The target is NADH-quinone oxidoreductase subunit C from Hydrogenibacillus.

Target sequence: MAEAVPAEALLERLVSAIRTAVGPEAILEASVGPHLGPAPLLVVPPERLRAVLAFLRDEPAFRFDFLNTLHGIDRPPDRMEVFYYLQSMESGHAVALKVVVPREDPRLPSVADLYPAADWQEREAYDHFGLHFEGHPNLRRILLPDDWVGHPLRKDYAPHDEGV

Starting nanobody, numbered sequentially along the chain: QVQLQESGGGLEQPGGSLRLSCATSGVSVRLADMGWYRQAPGKQRELVATFDFFGKTKYADFVEGRFTISRDNAKNTVYLQMNGLRPEDTAVYYCHALYTSLITDDSPEYWGQGTQVTVSS

Predicted complex (target, then binder):
Amino acid sequence: MAEAVPAEALLERLVSAIRTAVGPEAILEASVGPHLGPAPLLVVPPERLRAVLAFLRDEPAFRFDFLNTLHGIDRPPDRMEVFYYLQSMESGHAVALKVVVPREDPRLPSVADLYPAADWQEREAYDHFGLHFEGHPNLRRILLPDDWVGHPLRKDYAPHDEGV
Amino acid sequence: QVQLQESGGGLEQPGGSLRLSCATSGVSVRLADMGWYRQAPGKQRELVATFDFFGKTKYADFVEGRFTISRDNAKNTVYLQMNGLRPEDTAVYYCHALYTSLITDDSPEYWGQGTQVTVSS
């Protein structure tokens, strides 16, 4: 089924390949960690997110073609994070990406055109955290009614924990 | 080991200019909130300017547009360009780094040794 590659070796391959294809500033930090099991974690700046994801999806050596999950994480006082968990259906390998944005004006590019599954998950993150995904075809249409939005989007109230 | 080394202080006349440098090693200035603080004799240390992780700058009100903080990621160095110096700007100027790990959430702080700025009256 999947090829067994140690997470550290996969991390080294990913970092090297991404920096070569996208640029040396494409990865801010990288780690393997117990919180994700064998999957490496890459912290990517918002301005390089689309290029990194397109590379990971299309590069024959990687083919991370399945977006397993996308969700927001609120990091008071000044940061918001978006987490992406990707898998290759061919190899079974997984990688996590994290993007860090300002909490006050949390914006990053949409990737719904790269991963169709992101369409719904970006809308959920927008509804729950106020994360604005630039270029998303349907963010102008709020999934929740405008009148229902009053409490989940309050900056002085912590968002509901979505998986913790 | 993280080190912050300030330089560029000295004696200047009112209206003059100085450029302070904070050469940093052991942490990337790209990944930290960087700042300049100052402490005059008999006063508490006070913020002068910051350059945060996202690239946003903030200045104390007393700066009044005279100082500019900047960052050179390739040299891992932060600067404070000080123009229009006044006698009340006389102080020891300190470089500060707040490094919040993007993975572990640890937030250690680091301070330089300070550089003296003296503006004659």

All structures and binding outcomes here are computed, not measured.

## Step 1: L31M/D105F

The L31M/D105F binder is predicted to grip the target more tightly than the starting design, and becomes the running best. In CDR1, M31 rests on target L28 as leucine did. In CDR3, D105 formed a salt bridge with target R75 but lay near the like-charged E81. F105 packs against R75 instead, plausibly relieving that repulsion, although neither substitution is tested alone. The hydrogen bond to target E29 also passes from binder Y99 to S101.

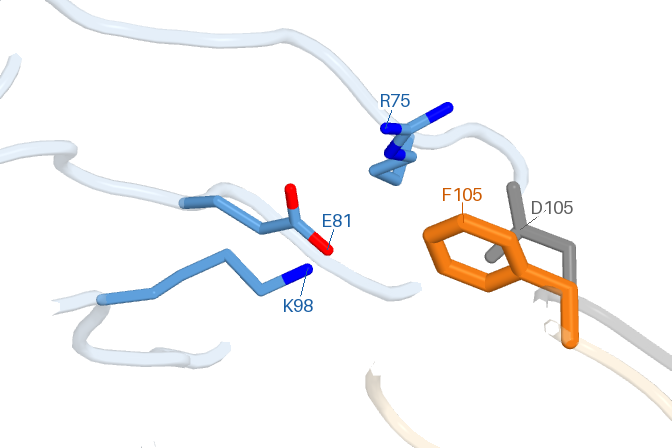
D105F beside target R75, E81 and K98, with the old side chain gray, the new one orange and target residues blue. The close-ups each come from a single predicted structure, whose polar contacts are dashed; a bond that most other predictions lack is treated as absent in the text.

## Step 2: F54W/T100W

F54W/T100W is predicted to hurt binding and is dropped. In CDR2, W54 covers the same target patch as phenylalanine: R79, V100, V101 and P102. In CDR3, T100 only grazed target R79, whereas W100 packs on both D78 and R79. The added contact does not explain the loss.

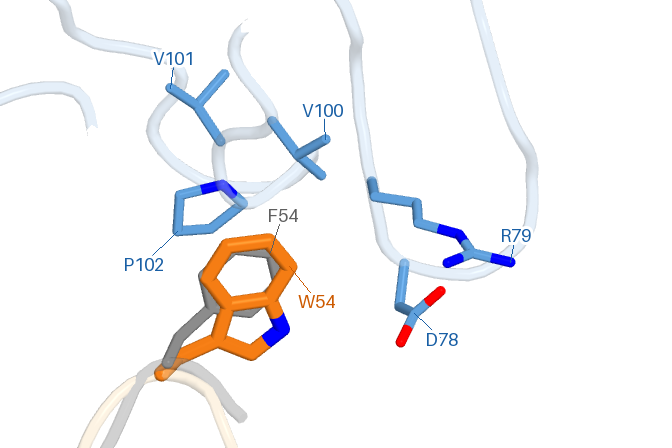
F54W with target D78, R79 and V100 to P102.

## Step 3: F54Y/T100S

Predicted affinity for F54Y/T100S is severely compromised, and the pair is discarded. No reliable binding pose emerges, so the new contacts are unknown. Binder T100 contributed little contact, so suspicion falls on Y54, whose hydroxyl may suit the largely nonpolar valine and proline patch poorly.

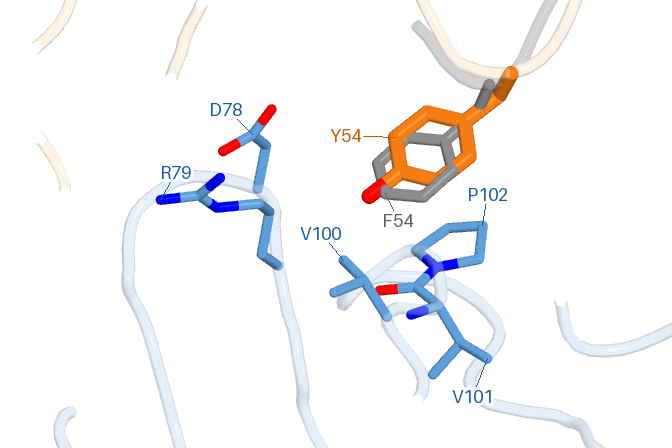
F54Y with target D78, R79 and V100 to P102.

## Step 4: F53Y/I103V

The F53Y/I103V variant's affinity is estimated to be far below that of the running best, which stands. The variant cannot be placed confidently. Binder F53 lay against target V100, while I103 spanned target E29, A30, S31, L41 and V43. A shorter valine may underfill that strand surface, or the tyrosine hydroxyl may be unwelcome.

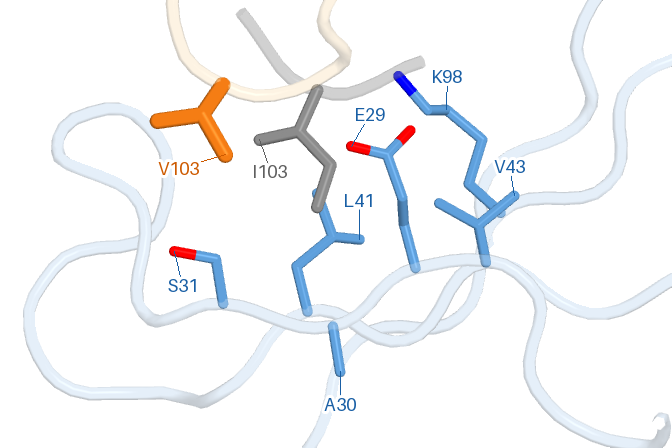
I103V overlaid on the earlier design's pose, with target E29 to S31, L41, V43 and K98.

## Step 5: F105L/P108S

Modelled binding by F105L/P108S surpasses that of the running best, and both substitutions carry forward. L105 packs on target R75 as phenylalanine did, so an aromatic ring appears unnecessary there. Binder residue 108, also in CDR3, has no persistent target contact before or after, and binder L102 loses its packing on target V100. These contacts leave the gain unexplained.

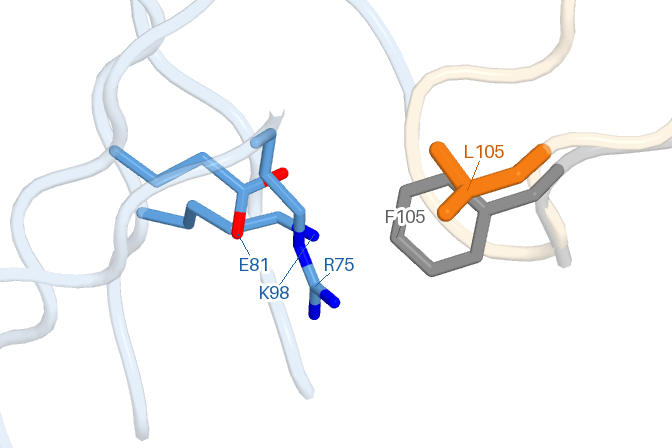
F105L with target R75, E81 and K98.

## Step 6: R30D/F53W

R30D/F53W: a much worse binder by prediction, and not kept. There is no dependable pose. In CDR1, R30 brushed target L28, P45 and E47, while binder F53 had only light contact with target L28 and R79. Aspartate could be repelled by E47, or tryptophan could crowd the interface.

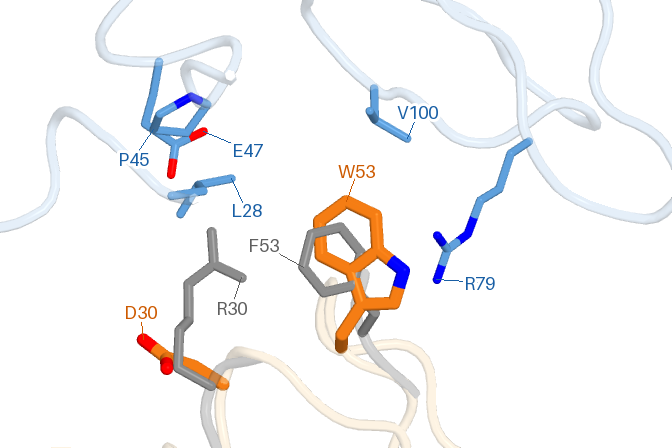
F53W and R30D overlaid on the earlier design's pose, with target L28, P45, E47, R79 and V100.

## Step 7: F54L/S101Y

The F54L/S101Y form is expected to hold the target far less tightly, and is set aside. Its placement is uncertain. Leucine removes the flat ring that lay across target R79 and V100 to P102, and tyrosine replaces the serine hydrogen-bonded to target E29. Either change could be responsible.

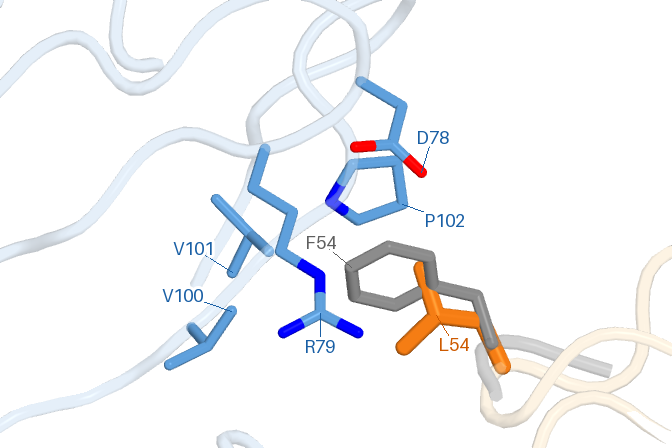
F54L overlaid on the earlier design's pose, with target D78, R79 and V100 to P102.

## Step 8: F53Y/F54Y

F53Y/F54Y greatly hurts computed binding, leaving the running best unchanged. Again no trustworthy pose results. Each CDR2 ring gains only a hydroxyl, at the lightly engaged position 53 and the well-packed 54. Burying polar groups without partners is costly, which may be the problem here.

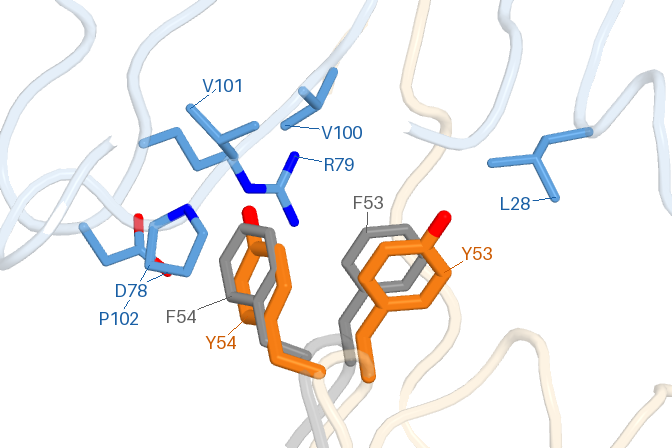
F54Y and F53Y with target L28, D78, R79 and V100 to P102.

## Step 9: Y99R/S101Y

Predicted affinity for Y99R/S101Y is improved, making it the running best. Binder Y99 hardly reached target E29, whereas R99 forms a salt bridge with it. Y101 exchanges serine's hydrogen bond for packing on the same glutamate. Binder L102 now packs on E29 too, and I103 adds a backbone hydrogen bond to it.

Surrounding this acidic residue with complementary charge and packing plausibly explains the gain. Since Y101 is accommodated here, F54L becomes the likelier cause of the step 7 loss.

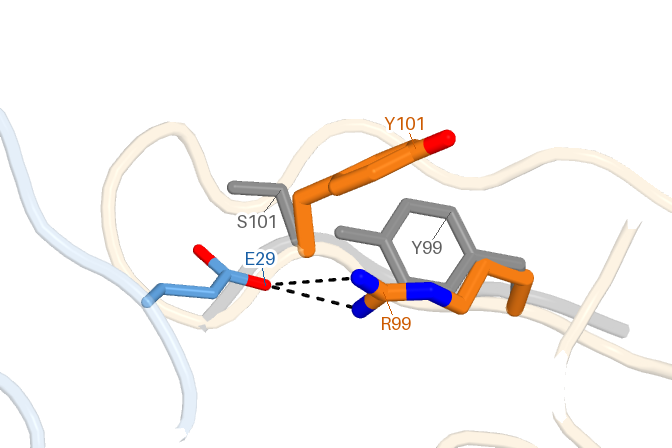
S101Y and Y99R with target E29.

## Step 10: F53L/T100S

The affinity of F53L/T100S is estimated to be much lower than that of the running best, so it is dropped. L53 keeps a faint contact with target R79 but loses that with L28. S100 skims target E29 as well as R79, and binder I103 gains packing on target L36. Such small changes do not account for so large a loss.

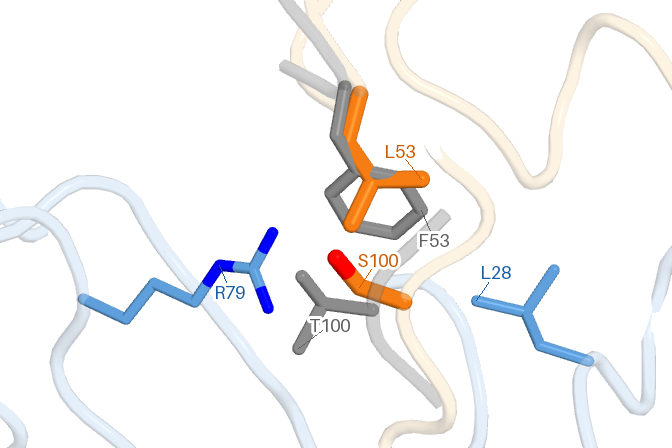
T100S and F53L with target L28 and R79.

## Step 11: F54L/R99Q

Predicted binding by F54L/R99Q trails the running best by a wide margin, and neither substitution is kept. The pose is unresolved. Neutral glutamine cannot reproduce the salt bridge to target E29, and leucine again removes the ring from the patch around target V100, so both may contribute.

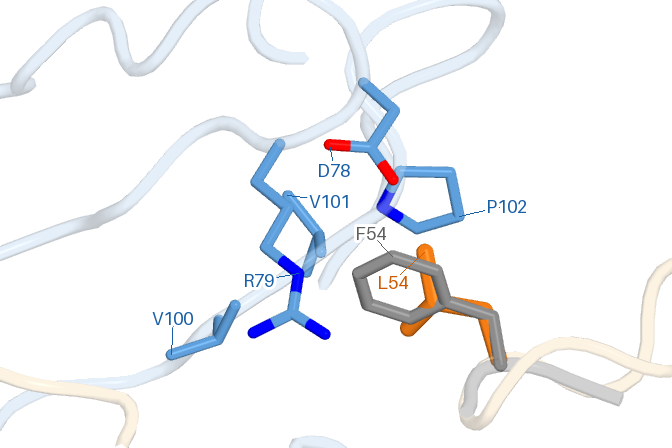
F54L overlaid on the earlier design's pose, with target D78, R79 and V100 to P102.

## Step 12: T100D/I103R

T100D/I103R: a far worse binder in the predictions, and discarded. No credible pose is found. Aspartate might pair with target R79, which threonine grazed, but D78 is also close. Arginine brings a long, charged side chain to where isoleucine packed on target L41 and V43, a probable mismatch.

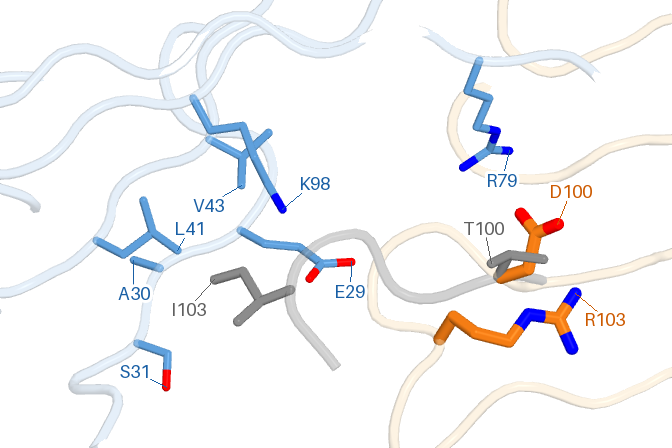
I103R and T100D overlaid on the earlier design's pose, with target E29 to S31, L41, V43, R79 and K98.

## Step 13: R30F/L102I

The R30F/L102I form is modelled to grip much more weakly, without a convincing pose, and is not retained. Binder L102 packed on target L28, E29 and V43, with backbone hydrogen bonds to E29 and K98. Isoleucine branches closer to the backbone and might disturb that fit. R30F also removes a positive charge near target E47.

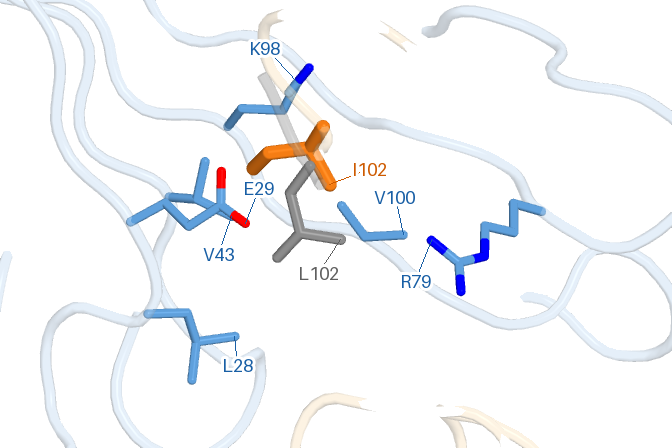
L102I overlaid on the earlier design's pose, with target L28, E29, V43, R79, K98 and V100.

## Step 14: L102F/I103T

L102F/I103T hurts predicted binding, so the running best stays. F102 preserves the backbone hydrogen bonds and reaches target R79 and V100, but leaves L28. T103 adds a hydrogen bond to target E29 while losing packing on A30 and V43. The new contacts seemingly fail to replace the original nonpolar fit.

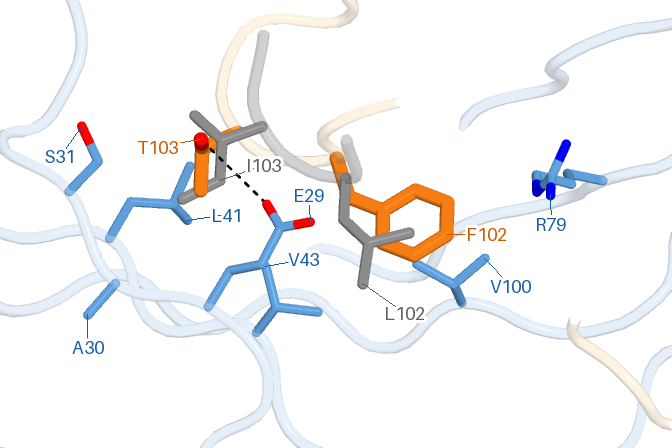
L102F and I103T with target E29 to S31, L41, V43, R79 and V100.

## Step 15: R30K/F54W

Computed affinity for R30K/F54W is sharply compromised, and the pair is dropped. K30 trades arginine's light contacts for a salt bridge with target E25. W54 retains phenylalanine's partners, and binder I103 picks up target L36. The contacts offer no clear explanation, though W54 also featured in the step 2 loss.

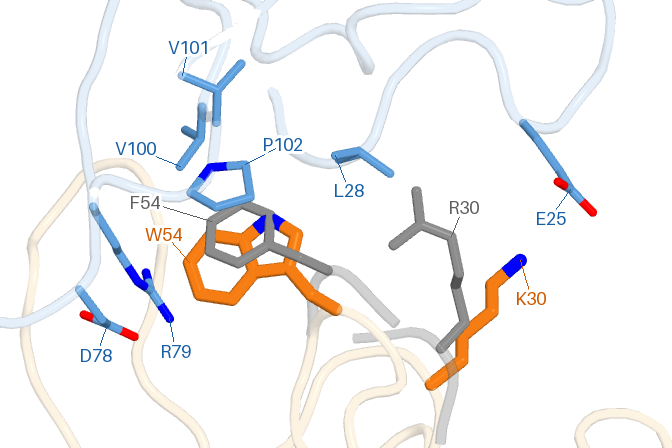
F54W and R30K with target E25, L28, D78, R79 and V100 to P102.

## The resulting design

The best design overall comes from step 9 and carries L31M/Y99R/S101Y/D105L/P108S. It is predicted to bind far better than the start, with moderate confidence in the modelled interface.

Final sequence: QVQLQESGGGLEQPGGSLRLSCATSGVSVRMADMGWYRQAPGKQRELVATFDFFGKTKYADFVEGRFTISRDNAKNTVYLQMNGLRPEDTAVYYCHALRTYLITLDSSEYWGQGTQVTVSS

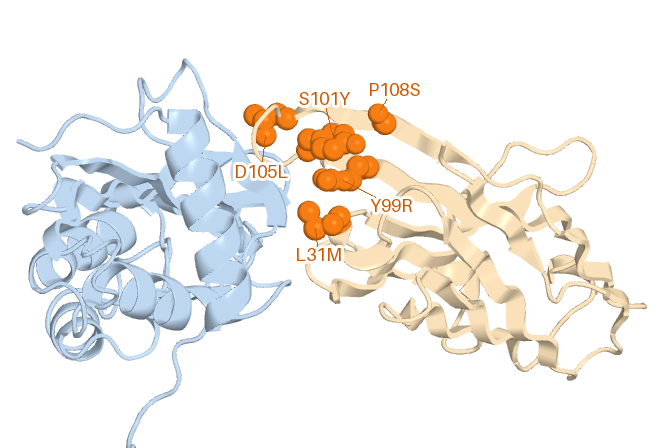
The final complex, with the target pale blue, the binder pale orange and side chains that differ from the start as orange spheres.

## What this target wants

The predictions favor a CDR3 gathered around target E29, with a positive charge at binder 99 and tyrosine packing at 101. Binder L102 and I103 supply backbone hydrogen bonds and aliphatic packing across target L28 to S31, L41 and V43. At binder 105, a nonpolar side chain against target R75 is favored over an acid near E81.

In CDR2, the predictions favor phenylalanine at 54, lying across target R79 and V100 to P102. Binder K56 keeps its salt bridge with target E104, and M31 rests on target L28.

The changes to avoid are larger, more polar or nonaromatic residues at binder 54, and reshaped or polar ones at 102 and 103. Every variant altering binder R30, F53 or T100 also loses predicted affinity, despite their light contacts. All substitutions were made in pairs, so these preferences for individual positions remain inferences.